# Fitting a nanobody to a bacterial KOW domain-containing protein

The site on this bacterial KOW domain-containing protein mixes greasy helical side chains with charged residues and exposed backbone. A nanobody has to cover the nonpolar parts without leaving polar groups buried and unpaired. All structures and binding outcomes here are computational estimates, and none has been measured.

Target sequence: MYLIHAAPKKIKLILNILKKVEELKVYETKLPDYLFVNVDPSRFLPEEFVTAARIEYFKGSYTTFLKDAGRISELIKKEIYPPGTPVRIVGGRYEGFSGIVKGMSGEKYNVEVSVWGAILRAECPPSEVKKTEARF

Starting nanobody: QVQLQESGGGLVQPGGSLRLSCAASGFFFSIVNMRWYRQAPGEEREFVAFISNFGGTTNYADSVKGRFTISRDNGKNTLYLQMNSLKPEDTAVYFCVAEFYGRIFSWGQGTQVTVSS

Numbering is sequential along each chain, not by an antibody scheme. Residues belong to the nanobody unless called the target's. Each step modifies the baseline, the best design so far.

## Step 1: I31L + N53L + F54L + Y101F

Predicted affinity falls sharply, and no reliable pose emerges. In the baseline, CDR2's N53 hydrogen-bonds to target H5 and Y34, and CDR3's Y101 to target D33. Leucine and phenylalanine cannot make those side-chain bonds, although the reshaped packing at 31 and 54 could also be responsible.

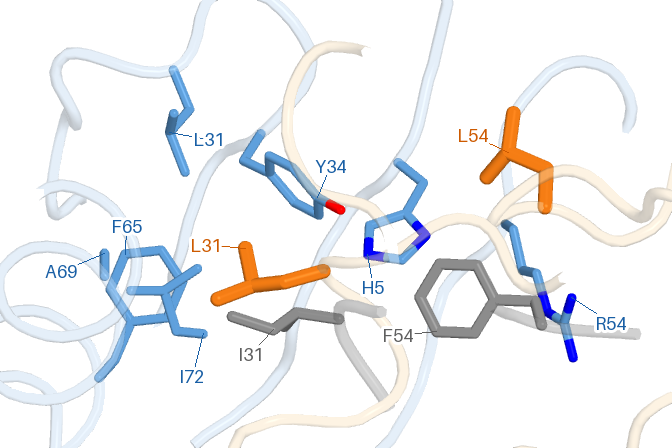
I31L and F54L near target H5, Y34, R54 and F65, with old side chains gray, new ones orange and target residues blue. Here and below, any dashes link polar atoms that lie close in one sampled model; the text counts only contacts that most of the models share.

## Step 2: G26R + F54M + F100I + R103Y

This set ranks far worse, with no trustworthy placement. It removes the ring of F100 from target L31, I72 and I76 and that of F54 from target H5, while adding bulk where G26's backbone bonds to target R71. The effects cannot be separated.

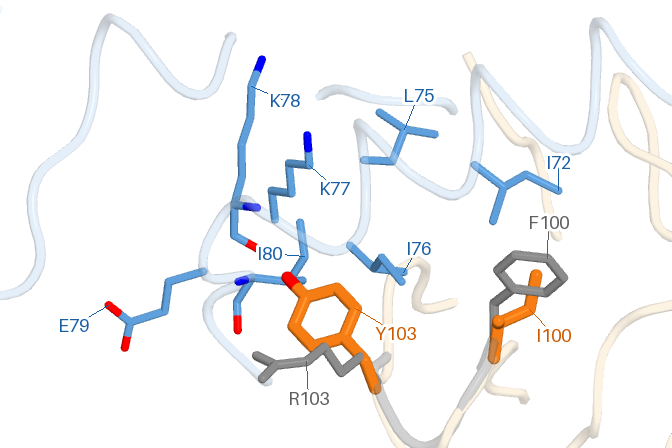
F100I and R103Y, laid onto the earlier pose, near target I72, L75, I76 and I80.

## Step 3: F105W

F105W alone is predicted to weaken binding severely. In CDR3, F105 rests against the target's helical I72, L75 and I76. Tryptophan cannot be placed with confidence, so I infer that this nonpolar patch has little room for a larger ring.

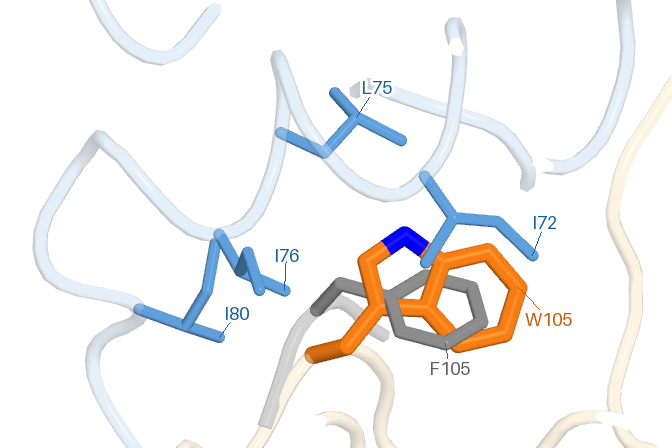
F105W beside target I72, L75, I76 and I80.

## Step 4: I31P

I31P ranks worse. In CDR1, isoleucine touches target Y34, F65 and A69, whereas proline keeps only F65, and N53 loses its bond to target Y34. Proline's shorter reach and constrained backbone probably both contribute.

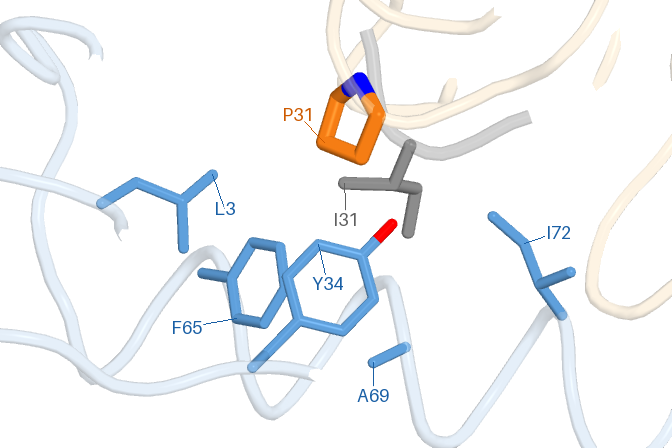
I31P among target Y34, F65, A69 and I72.

## Step 5: R103K

Predicted affinity rises with R103K, which enters the baseline. This CDR3 residue lies against target I76 before and after. Lysine retains the charge and an aliphatic stem suited to that neighbor, but the contacts do not explain the gain.

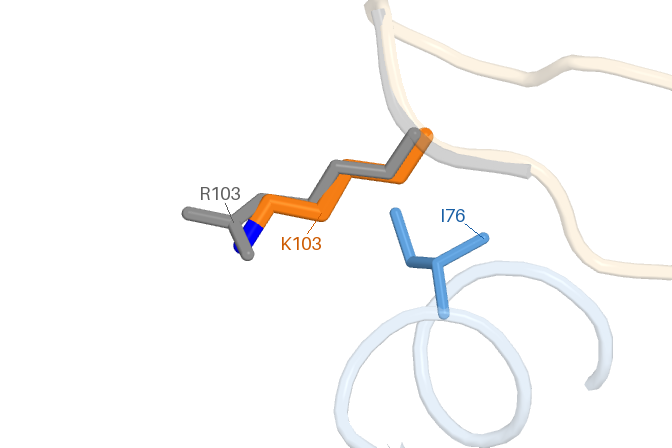
R103K next to target I76.

## Step 6: F27R + N53S + I104V + F105Y

Together these changes are predicted to diminish binding greatly, and the pose becomes uncertain. F27 and F105 both covered target I72, so a charge and a hydroxyl may be unwelcome there. N53 also bonded to target Y34, while I104 only grazed target I80. No single cause is isolated.

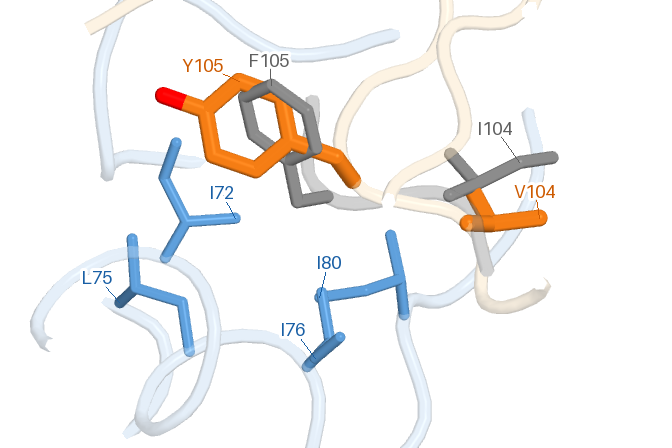
F105Y and I104V near target I72, L75, I76 and I80.

## Step 7: F27L + F100A + I104F + F105I

Predicted affinity decreases steeply, leaving no dependable pose. The rings at 27, 100 and 105, all previously against target I72, disappear together, and a new one arrives at the peripheral 104. The replacements are nonpolar, which suggests that shape matters as well as hydrophobicity.

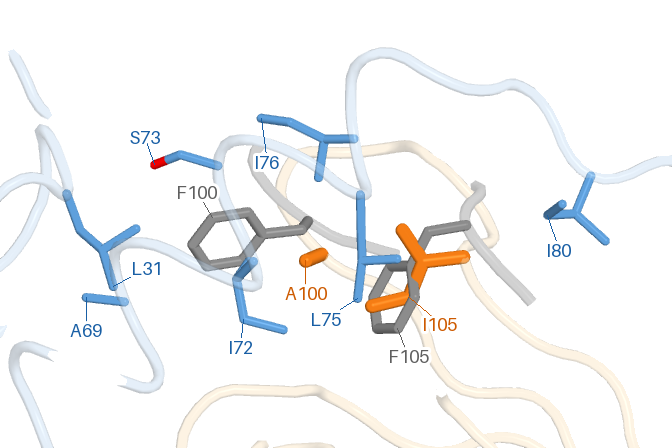
F105I and F100A near target L31, I72, L75 and I76.

## Step 8: F28M + N53S + F54W + F100Y

This combination is predicted to boost binding and becomes the baseline. Y100 keeps the packing on target L31, I72 and I76, adds target P32 and D33, and hydrogen-bonds to D33. Tyrosine suits such a boundary between nonpolar surface and a carboxylate.

Position 28 moves from target F58 to F65 and D68. S53 gives up the bond to target Y34, and W54 stays on target H5 and R54 but loses Y34 and a backbone bond to R54. Elsewhere, I31 and V32 gain target I72, V2 gains target L75, and Y101 leaves target L31. Y100 is an attractive explanation, but the credit belongs to the set.

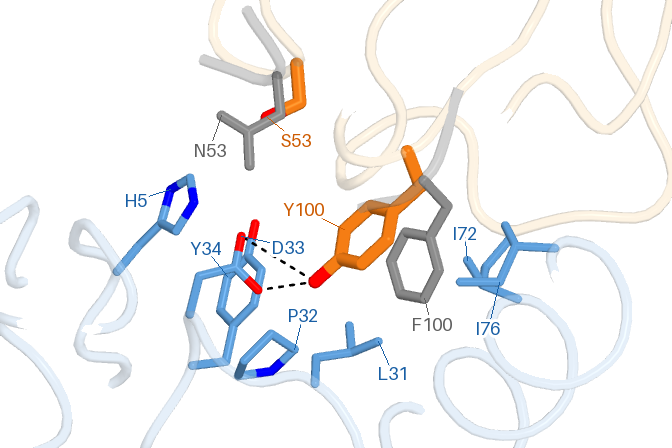
F100Y and N53S near target H5, L31, D33, Y34 and I72.

## Step 9: I31V

I31V ranks better and is carried forward. Valine keeps target Y34 and F65 and exchanges target I72 for L31. M28 gains target A69, while F105 loses target I72. A slightly smaller branched side chain may let CDR1 settle more comfortably.

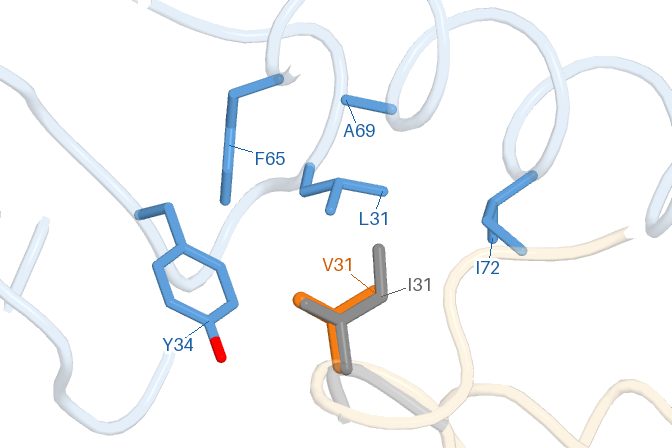
I31V among target L31, Y34, F65 and I72.

## Step 10: Y101R

Y101R leaves predicted affinity about level, so tyrosine stays. Y101 touches target P8 and hydrogen-bonds to target D33. Arginine could in principle pair with that carboxylate, but instead lies against target P8 and P32, losing the bond at no evident net cost.

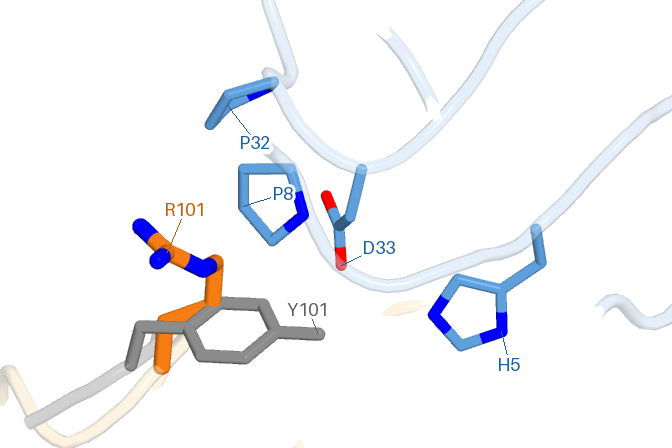
Y101R near target P8, P32 and D33.

## Step 11: V31Y

V31Y is predicted to weaken binding. Tyrosine retains target L31 and F65 and reaches D68 and I72, but loses target Y34, while M28 comes off target F65 and A69. The large ring seems to gain its contacts at its neighbor's expense.

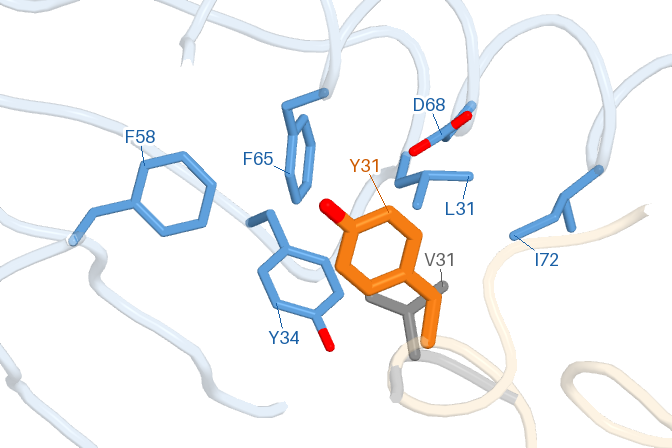
V31Y among target L31, Y34, F65, D68 and I72.

## Step 12: S53G + Y100F + I104Q + F105W

The variant ranks far worse and has no convincing pose. S53 and I104 were only marginally in contact, but Y100F removes a hydroxyl bonded to target D33, and F105W enlarges the ring on target L75 and I76. Given step 3, tryptophan could be enough to explain the result.

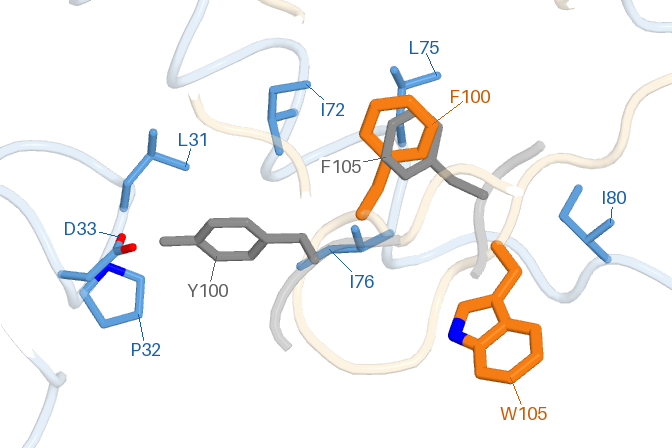
Y100F and F105W, laid onto the earlier pose, near target D33, I72, L75 and I76.

## Step 13: Y101S

Y101S makes little difference to predicted binding, and the baseline stands. Serine loses target P8 and D33 and makes no persistent contact. As with arginine, the tyrosine's hydrogen bond appears dispensable, perhaps because Y100 also engages that aspartate.

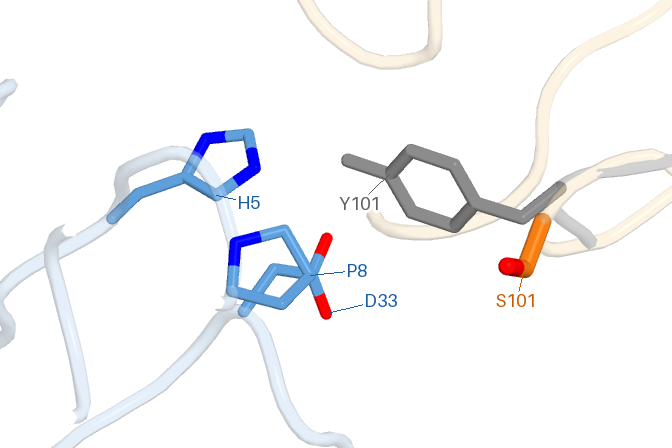
Y101S near target H5, P8 and D33.

## Step 14: G26I

With G26I, predicted affinity decreases. CDR1 loses its backbone bond to target R71, and isoleucine finds no stable partner. F27 gains target D68, R71 and L75, but V31 leaves target L31, and V2 loses both target L75 and its backbone bond to target E107. Glycine may allow a loop conformation that a larger residue disfavors.

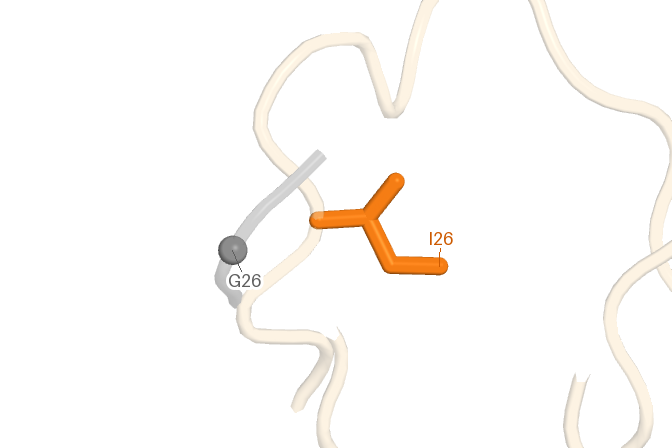
G26I, with the old binder laid onto the new pose and no target residue close enough to draw.

## Step 15: G26Y + S30W + V32K + Y101Q

Predicted affinity falls a long way. W30 spreads over target L3, Y34, F58 and F65, where serine only brushed Y34. However, Y26 loses the bond to target R71, K32 largely withdraws from target I72, and Q101 no longer bonds to target D33. V2 loses the same contacts as in step 14, and M28 leaves target A69. That resemblance implicates position 26, though the other changes may contribute.

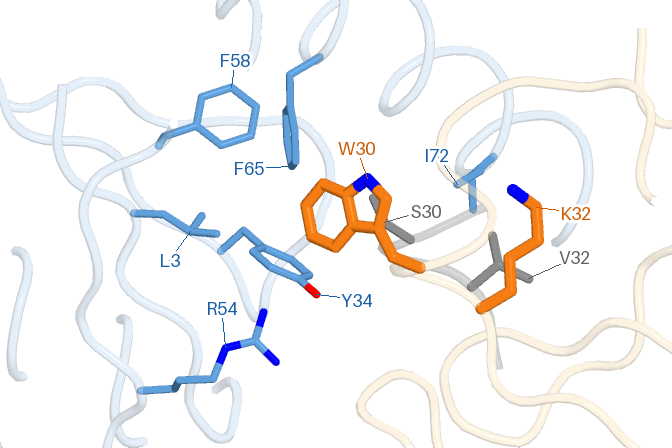
S30W and V32K near target L3, Y34, F58, F65 and I72.

## Step 16: F105H

F105H is predicted to diminish binding drastically, and the pose is no longer credible. Histidine offers a smaller, polar ring where phenylalanine covered target L75 and I76, neither of which has a side chain that can hydrogen-bond. Taken with F105W, this suggests that both ring size and nonpolar character matter.

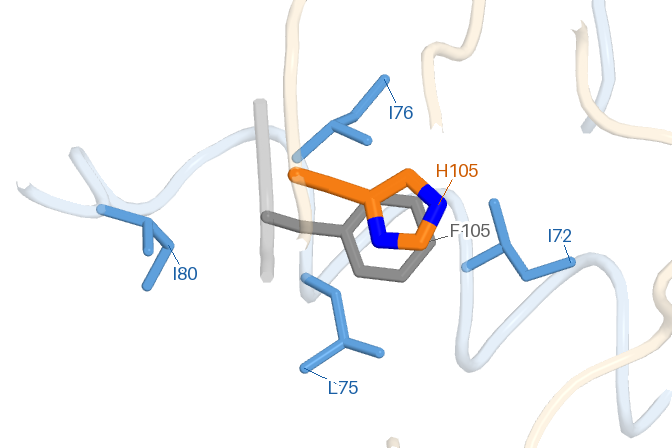
F105H beside target I72, L75, I76 and I80.

## The final design

The best design is the step 9 baseline, F28M + I31V + N53S + F54W + F100Y + R103K. It ranks far better than the start, and its interface is predicted with confidence.

Final nanobody: QVQLQESGGGLVQPGGSLRLSCAASGFMFSVVNMRWYRQAPGEEREFVAFISSWGGTTNYADSVKGRFTISRDNGKNTLYLQMNSLKPEDTAVYFCVAEYYGKIFSWGQGTQVTVSS

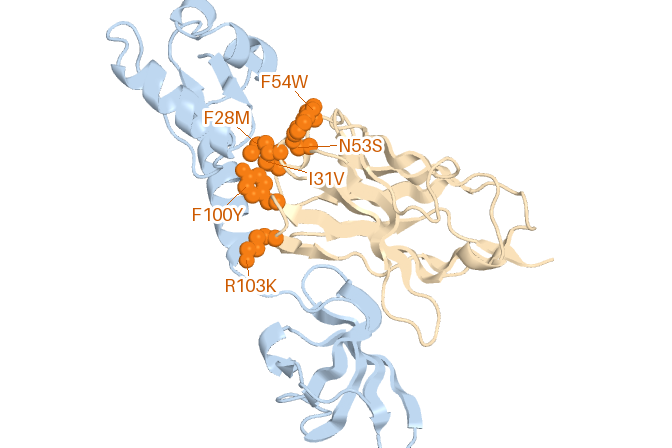
The whole final complex, with the target pale blue, the nanobody pale orange and side chains that differ from the start as orange spheres.

## What this target wants

The predictions favor aromatic cover over the target's I72, L75 and I76, supplied by F27, Y100 and F105. Phenylalanine at 105 is the clearest preference, since tryptophan and histidine each rank far worse on their own. Y100 also reaches target D33, although it arrives together with M28, S53 and W54, and its individual value is unknown. Lysine is favored over arginine at 103, while 101 tolerates arginine or serine once Y100 is present.

In CDR1, the models prefer glycine at 26, with its backbone bond to target R71, and a compact branched residue at 31 against target Y34 and F65. The framework contributes too: F95 meets target P83 and K102, W107 meets target P82, P83 and M104, and backbone bonds join G108 and Q109 to target M104 and V2 to target E107. These framework positions are never varied, so their side-chain needs remain untested.

The predictions argue against bulk at 26, proline or tyrosine at 31, a larger or more polar ring at 105, and stripping several rings from the helical patch at once.